# Designing a minibinder for a lysine- and asparagine-lined strand surface on a mucin-binding protein

The target is a mucin-binding protein from *Limosilactobacillus*; the sequence used here may be one domain of it. The site is awkward because it offers little grease. It is built from β-strands and the loops between them, with asparagines, threonines and lysines scattered among a few valines and prolines. A binder has to bury what hydrophobic surface exists, satisfy the polar groups around it, and manage the lysines' positive charge. Exposed strand backbone offers one more handle, since a binder strand can pair with it.

Target sequence: PAKLNKSISRTITINKPGEKPQVINQHADFTRTGQYNEVTGATVYTDWTLKGNTLEAVDAPAVPGYTPNVAHVDSVENPTADTKLANVVINYSADDQTQKIDYVDPNGKV

Starting minibinder, 91 residues: MTMFEQIIDQLNIFAKGEYELESDDGDDPKIIATAAAAHVNFVRARVKRYNKKQLRALLKVLEKLRKHYDFEDLQETIEDLREDIEEEEAQ

Predicted structure:
Amino acid sequence: PAKLNKSISRTITINKPGEKPQVINQHADFTRTGQYNEVTGATVYTDWTLKGNTLEAVDAPAVPGYTPNVAHVDSVENPTADTKLANVVINYSADDQTQKIDYVDPNGKV
Amino acid sequence: MTMFEQIIDQLNIFAKGEYELESDDGDDPKIIATAAAAHVNFVRARVKRYNKKQLRALLKVLEKLRKHYDFEDLQETIEDLREDIEEEEAQ
């Protein structure tokens, strides 16, 4: 079974301020067939065929007053079994409108 | 809350098992270990930005995380942090 099926996957974690991490798992699944060679005692396998793919694009949700480090994660439309996937961590930084730069002085806190 | 403080909180949440899995993924330990590893790698890429106090706090939470996870990057990161802290103290 494992020799006939393979999956690649990634996680995309969204860390909204004040909330628990939201983990999204995405994957692409592949299948192949095997033929046993009675002479060599070895099995010869076909190439991997894409069976399913949930590697869809993800947009970071908007959080008022905050900016995500990653706004958009691209889809992977035609992966192969050897495609390398990155795991993504989306973190938010408070916008700099009330800390070092206030409305009285736009050049930073004096 | 600073980004560093957010990162420490996130790692503590993973150490306690208090994360949220969305949709149909249930509590699959492999998925969560992968997400935890991604968070360790996130901080590892930023470790040069931290002062000694921050490095010690990070090391402490990673050691706590190591009680629950056994992925390769975690132990490497712990060892690297220990060496970095020792080198800075020797200066």

In the starting model, the binder's helix 1 lay over N15, P21, N91 and S93 of the target. A short binder strand, E20 to E22, paired with the target backbone at P21 and V23. Helix 2 covered T11, T13, V23, N25, V89 and N91. The poses and the verdicts on binding below all came out of a computer model; nobody measured any of them. Each design was made from the best one so far, called the parent, and replaced it only if it was predicted to be better.

## E18Y/D25S

Two loop residues of the binder changed: E18, just before the strand, became tyrosine, and D25, just after it, became serine. The design was predicted to bind more tightly than the start, and it became the parent.

Neither site had much contact to lose. E18 had only grazed the target's K20, and Y18 found no lasting partner; position 25 brushed the target's N25 before and after. The larger changes were in the strand, where E20 gained a salt bridge with K20 but gave up its backbone pairing with P21 and V23, while E22 paired with P21. One possible reason for the gain is that serine thinned out a crowd of acids in this loop (D24, D27, D28). The contacts do not settle which swap mattered.

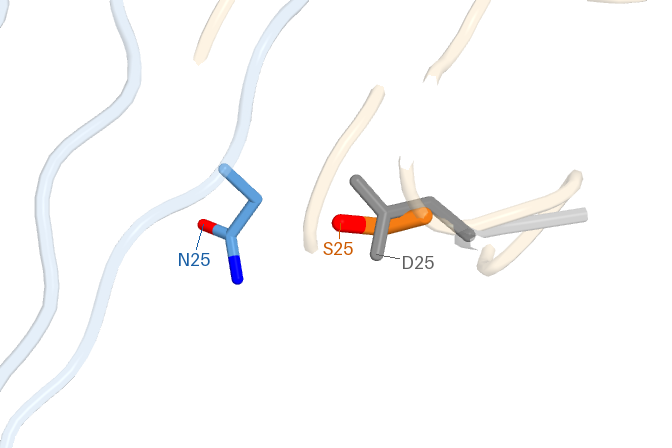
Close-up of D25S, with the old side chain in gray, the new one in orange and the target's N25 in blue. Here and below, any dashes link polar atoms that lie close in one sampled model; the text goes by what most predictions agree on, which may be fewer bonds.

## E20M/H39Y

Here the binder's strand residue E20 became methionine, and H39, in the middle of helix 2, became tyrosine. The design scored far below the parent in the model, so neither swap was kept.

In the parent, E20 formed a salt bridge with the target's K20, while H39 sat against T13 and V89 and hydrogen-bonded to N15. The model could not place the new design reliably, so its contacts cannot be read. Methionine has no charge to offer K20, which may have contributed, but with two swaps made together the blame cannot be divided.

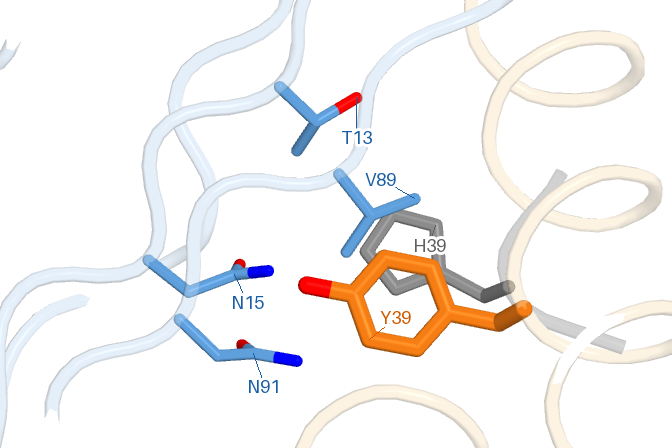
Close-up of H39Y, the variant laid onto the earlier design's pose, with the target's T13, N15, V89 and N91.

## I7F/I13L

Both swaps exchanged one hydrophobic residue for another on the binder's helix 1. Together they were predicted to weaken binding, and the parent stayed as it was.

I7 had only skimmed the target's N91, whereas F7 rested firmly against it; L13 kept I13's contact with P21. The binder as a whole moved, however. E20 recovered its backbone pairing with P21 and V23, but Q10 lost a hydrogen bond to N15, and E22 lost its pairing with P21. Phenylalanine is larger than isoleucine and may have forced the shift, though the pair was not tested apart. More contact at one residue did not mean a better predicted complex.

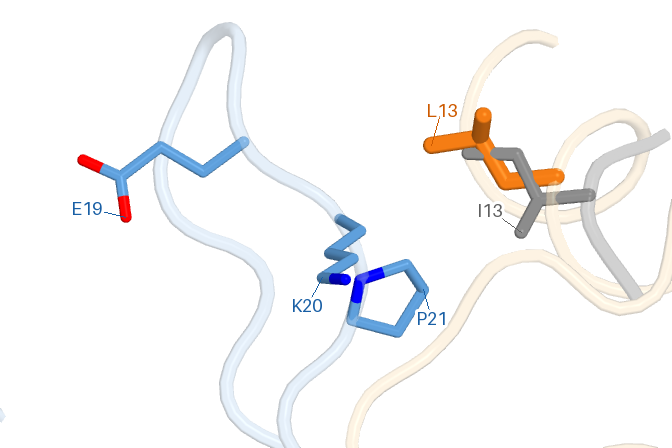
Close-up of I13L, with the target's E19, K20 and P21.

## Q6N

On helix 1 of the binder, Q6 was shortened by one carbon to asparagine, keeping the amide. This single swap was predicted to bind more tightly, and it was carried forward.

Q6 had made only glancing contact with the target's Y92. N6 hydrogen-bonded through its side chain to the backbone of N15, and also bonded to and lay against N91. Around it, M1 paired its backbone with that of A94, the backbone of M3 bonded to N91, and I7 settled on N91. In exchange, Q10 lost its hydrogen bonds to N15 and N91. The likely reason is size: a shorter amide may let the start of the helix sit closer to this asparagine-rich patch.

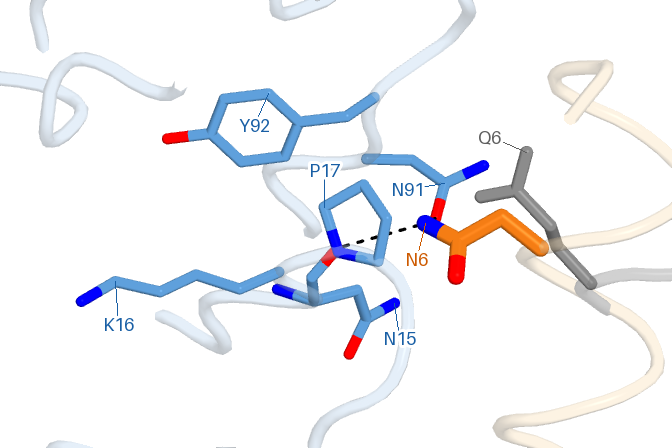
Close-up of Q6N, with the target's N15, K16, P17, N91 and Y92.

## N6R/E20Q

The new N6 on helix 1 became arginine, and strand residue E20 became glutamine. The design was predicted to bind more weakly than the parent, and both swaps were dropped.

R6 traded N6's bonds to N15 and N91 for one to the backbone of the target's Y92. The nearby contacts of M1 with A94, and of M3 and I7 with N91, went too. There were compensations: Q20 paired its backbone with P21 and V23, where E20 had just brushed K20, and Q10 regained its bonds to N15 and N91. Arginine is probably too long to take the place of a compact asparagine, but the contribution of E20Q remains unknown.

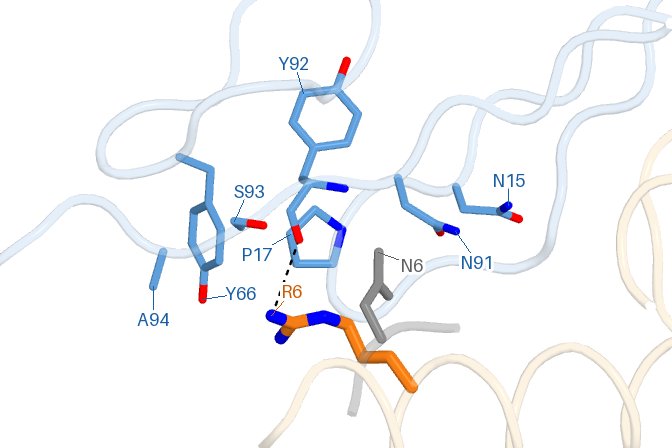
Close-up of N6R, with the target's N15, P17, Y66, N91, Y92, S93 and A94.

## H39N

H39, on the face of helix 2 that meets the target, became asparagine. The design scored about level with the parent, which was retained.

H39 had rested on the target's T13 and V89 and hydrogen-bonded to N15. N39 kept the bond to N15, added one to T13 and still touched V89. Elsewhere, N6 moved its packing from N91 to P17, and Q10 bonded to the backbone of K16. Both side chains are polar and able to hydrogen-bond, which plausibly explains why the model hardly distinguished them.

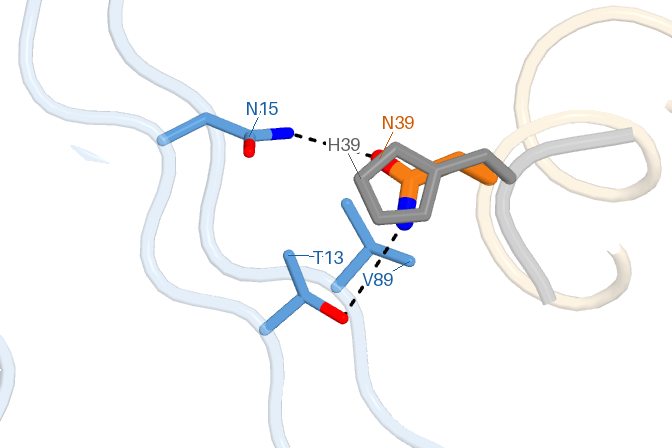
Close-up of H39N, with the target's T13, N15 and V89.

## Y18E/F71D

At position 18, in the loop before the strand, tyrosine went back to the glutamate of the starting design. At the same time F71, in a loop with no steady contact to the target, became aspartate. The pair was predicted to stabilize the complex, and the design became the new parent.

Y18 had found no lasting partner, whereas E18 now lay against the target's K20. The neighboring E20 paired its backbone with P21 and V23, and F14 gained contact with V23. Opposite charges at E18 and K20 offer a reasonable explanation. D71 touched nothing on the target, so the contacts cannot say whether it helped.

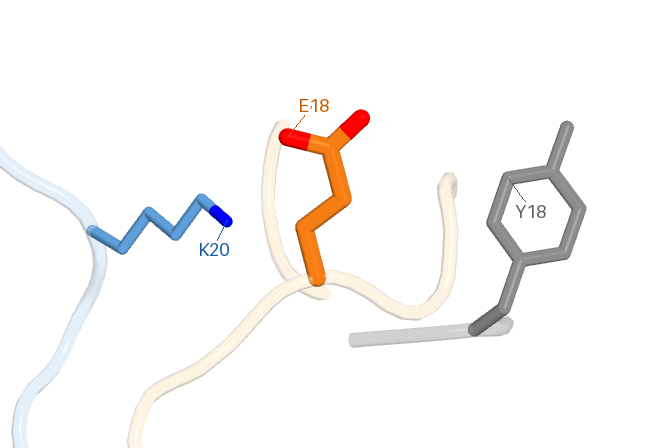
Close-up of Y18E, the old binder laid onto the new pose, with the target's K20.

## E20D/E22A

Both swaps fell in the binder's short strand: E20 became the shorter acid aspartate, and E22 became alanine. The model put the design roughly even with the parent, and neither swap was adopted.

The backbone pairing survived in full, with residue 20 still bonded to P21 and V23 of the target, and residue 22 to V23 and N25. D20 added a salt bridge with K20 and contact with Q22; A22 still rested on I24. The inference is that this strand holds on largely through its backbone, which these side-chain changes left alone.

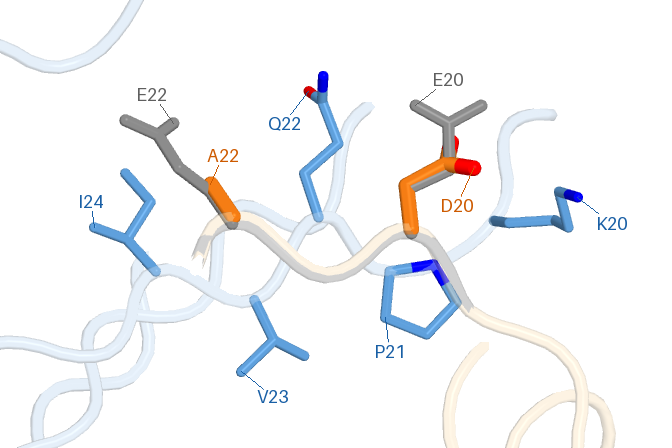
Close-up of E20D and E22A, with the target's K20, P21, Q22, V23 and I24.

## E18R

The loop glutamate E18 became arginine, reversing its charge. The complex was predicted to be strongly destabilized, and the parent kept its glutamate.

E18 had been lying against the target's K20. No trustworthy pose emerged for the arginine version, so what replaced that contact is unknown. The simplest inference is repulsion, since arginine would bring a second positive charge up to the lysine.

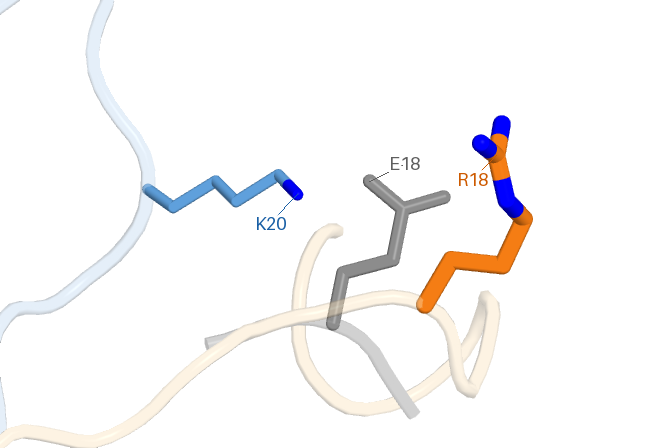
Close-up of E18R, the variant laid onto the earlier design's pose, with the target's K20.

## Q10V

Q10, on helix 1, became valine, losing its amide. The design was expected to bind far more weakly, and the swap was rejected.

In the parent, Q10 lay against the target's N15 and P21, and its side chain hydrogen-bonded to the backbone of E19. V10 kept the packing but had nothing with which to make the bond. Contacts nearer the start of the helix disappeared as well: M1 with A94, the backbone of M3 with N91, and N6's bond to N91. The missing hydrogen bond is the likeliest local cause.

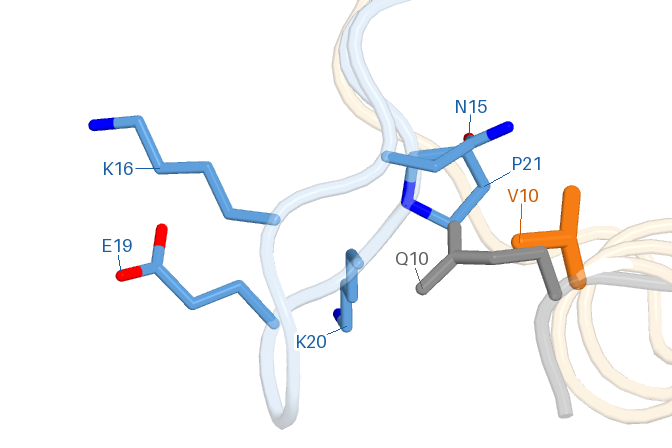
Close-up of Q10V, with the target's N15, K16, E19, K20 and P21.

## Q10R

The same glutamine was next changed to arginine, which is polar but longer and positively charged. This too scored far below the parent, and Q10 stayed.

The model settled on no dependable pose, so there are no new contacts to compare with Q10's place against N15 and P21 and its bond to the E19 backbone. An extra positive charge close to the target's K16 and K20 may be the problem. Being able to hydrogen-bond was evidently not enough for the model.

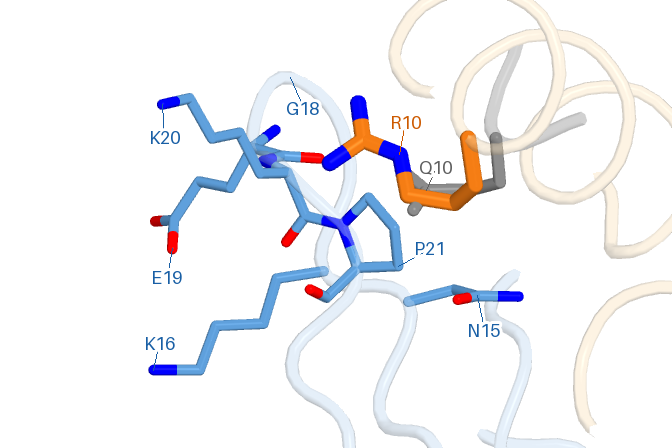
Close-up of Q10R, the variant laid onto the earlier design's pose, with the target's N15, K16, G18, E19, K20 and P21.

## I32W

On helix 2, I32 became tryptophan, a much bulkier hydrophobic residue. The swap was expected to hurt binding, and it was not kept.

W32 held the contact with the target's V23 that I32 had made. The loss appeared nearby, where the binder's D24 let go of H27, giving up both a hydrogen bond and packing. The bulk of tryptophan may have disturbed that neighboring loop.

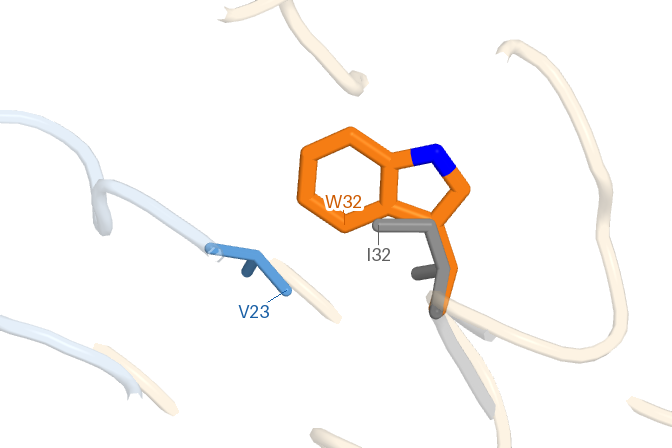
Close-up of I32W, with the target's V23.

## I7K

I7, on helix 1, became lysine, exchanging a greasy side chain for a charged one. The design was predicted to bind far more weakly, and isoleucine was retained.

I7 had rested on the target's N91; K7 made no lasting contact. M1 lost its pairing with A94, and M3 lost its backbone bond to N91 and its packing on N69. New hydrogen bonds from Q10 to N91 and from E22 to Q22 did not make up the difference. Lysine's charge probably makes it a poor substitute in a spot where isoleucine packed closely.

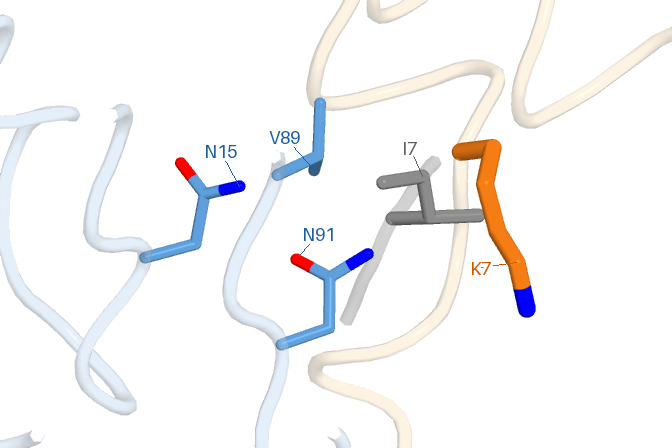
Close-up of I7K, with the target's N15, V89 and N91.

## Q10D

Position 10 was changed again, this time to aspartate, which is shorter than glutamine and negatively charged. The model again predicted a much weaker complex, and the parent was unchanged.

D10 lost all of Q10's steady contacts with N15, P21 and the E19 backbone. The binder shifted, and M1 and M3 lost their backbone bonds to A94 and N91. Aspartate is perhaps too short to reach what glutamine reached. Lysines nearby did not make a negative charge welcome here.

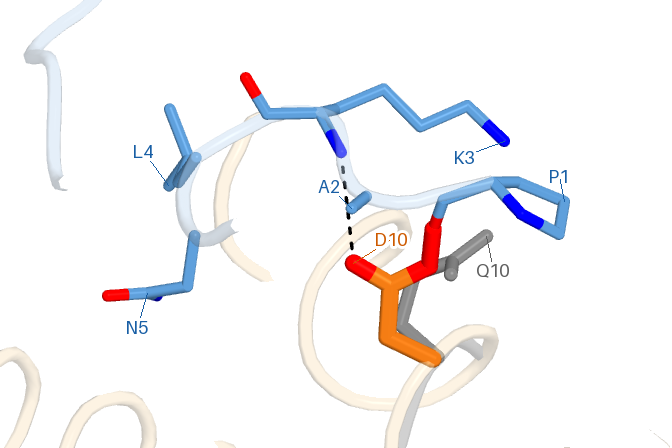
Close-up of Q10D, the old binder laid onto the new pose, with the target's P1, A2, K3, L4 and N5.

## T34D

T34, on helix 2, became aspartate. The design scored on a par with the parent, so threonine stayed.

T34 had rested on the target's T11, while D34 only grazed T11 and N87. Some packing was therefore lost without a noticeable predicted cost. The contact was probably a minor one to begin with, leaving room for a polar or charged side chain.

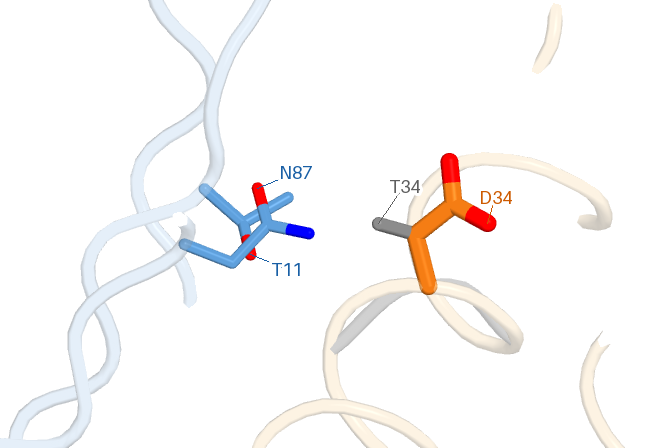
Close-up of T34D, with the target's T11 and N87.

## E22K

In the binder's strand, E22 became lysine, a full reversal of charge. Predicted binding was essentially unchanged, and the swap was not carried forward.

K22 kept everything E22 had: backbone bonds to the target's V23 and N25, and packing on I24. As the backbone does the bonding here, the sign of the side chain's charge seems to matter little.

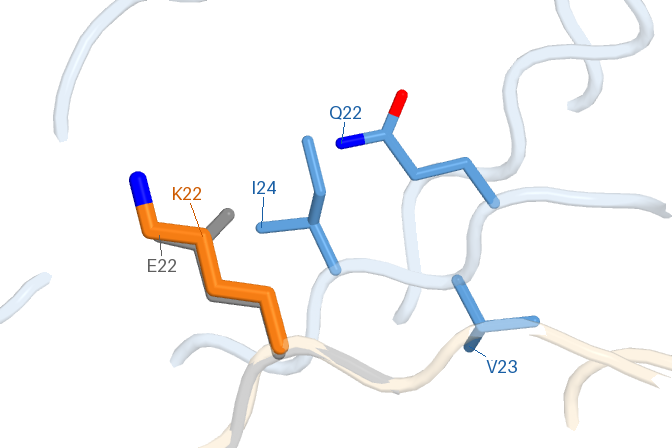
Close-up of E22K, with the target's Q22, V23 and I24.

## Q10L

Q10 became leucine, which is close to glutamine in size but cannot hydrogen-bond. The design was predicted to bind far more weakly, and glutamine kept its place.

L10 made no steady contact with the target, and the model put the binder in a different pose altogether. Because the two side chains are similar in bulk, the lost polarity is the most likely reason.

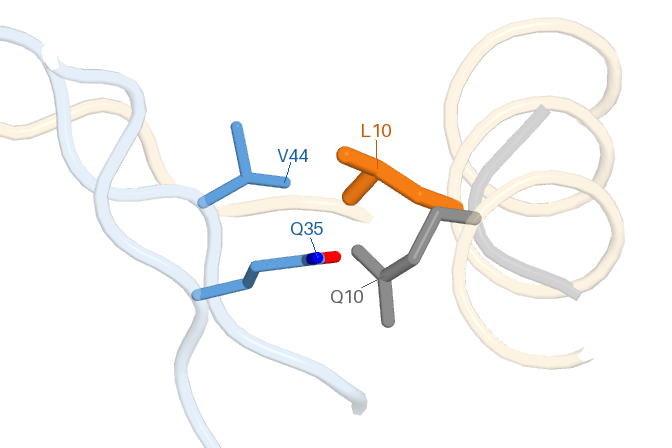
Close-up of Q10L, the old binder laid onto the new pose, with the target's Q35 and V44.

## The best design

The best design was the parent set by Y18E/F71D. It differs from the start by Q6N, D25S and F71D, with position 18 back to its original glutamate, and it scores far above the start in the model.

Final sequence: MTMFENIIDQLNIFAKGEYELESDSGDDPKIIATAAAAHVNFVRARVKRYNKKQLRALLKVLEKLRKHYDDEDLQETIEDLREDIEEEEAQ

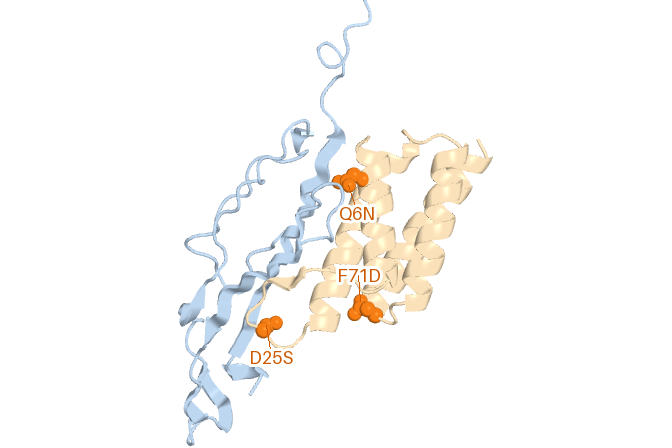
The whole final complex, with the target in pale blue, the binder in pale orange, and the side chains that differ from the start as orange spheres.

## What this target wants from a binder

The predictions favor a helix 1 that fits closely over the target's N15, P21 and N91. Position 10 is the most demanding site tested. It wants glutamine, a neutral amide of the right length: valine, leucine, arginine and aspartate were all predicted to be far worse. Position 6 favors the shorter amide, asparagine; arginine looked worse there, though it was tested alongside E20Q. Position 7 should stay a modest hydrophobic residue. Lysine was predicted to be very costly, and phenylalanine came with a weaker prediction, but only in company with I13L.

Near the target's K20, position 18 favors glutamate and should not carry a positive charge. An acid is the cautious choice at position 20 too: aspartate was tolerated beside E22A, while methionine and glutamine appeared only in weaker designs that carried a second swap.

The strand's backbone pairing with P21, V23 and N25 is worth protecting. Position 22 itself is forgiving, accepting lysine alone and alanine beside E20D.

On helix 2, position 32 favors isoleucine over bulky tryptophan. Position 39 suits a polar residue that can hydrogen-bond, histidine or asparagine; tyrosine was tried only alongside E20M, in a design that fared badly. Position 34 tolerates aspartate. F14, I31, A35 and F42 supply more of the modelled hydrophobic contact, but they were never varied, so their importance is untested. The benefits of D25S and F71D are also unproven, because each arrived with a change at position 18.

The broad lesson is to match side-chain size and polarity to this surface, and not simply to add bulk, grease or charge.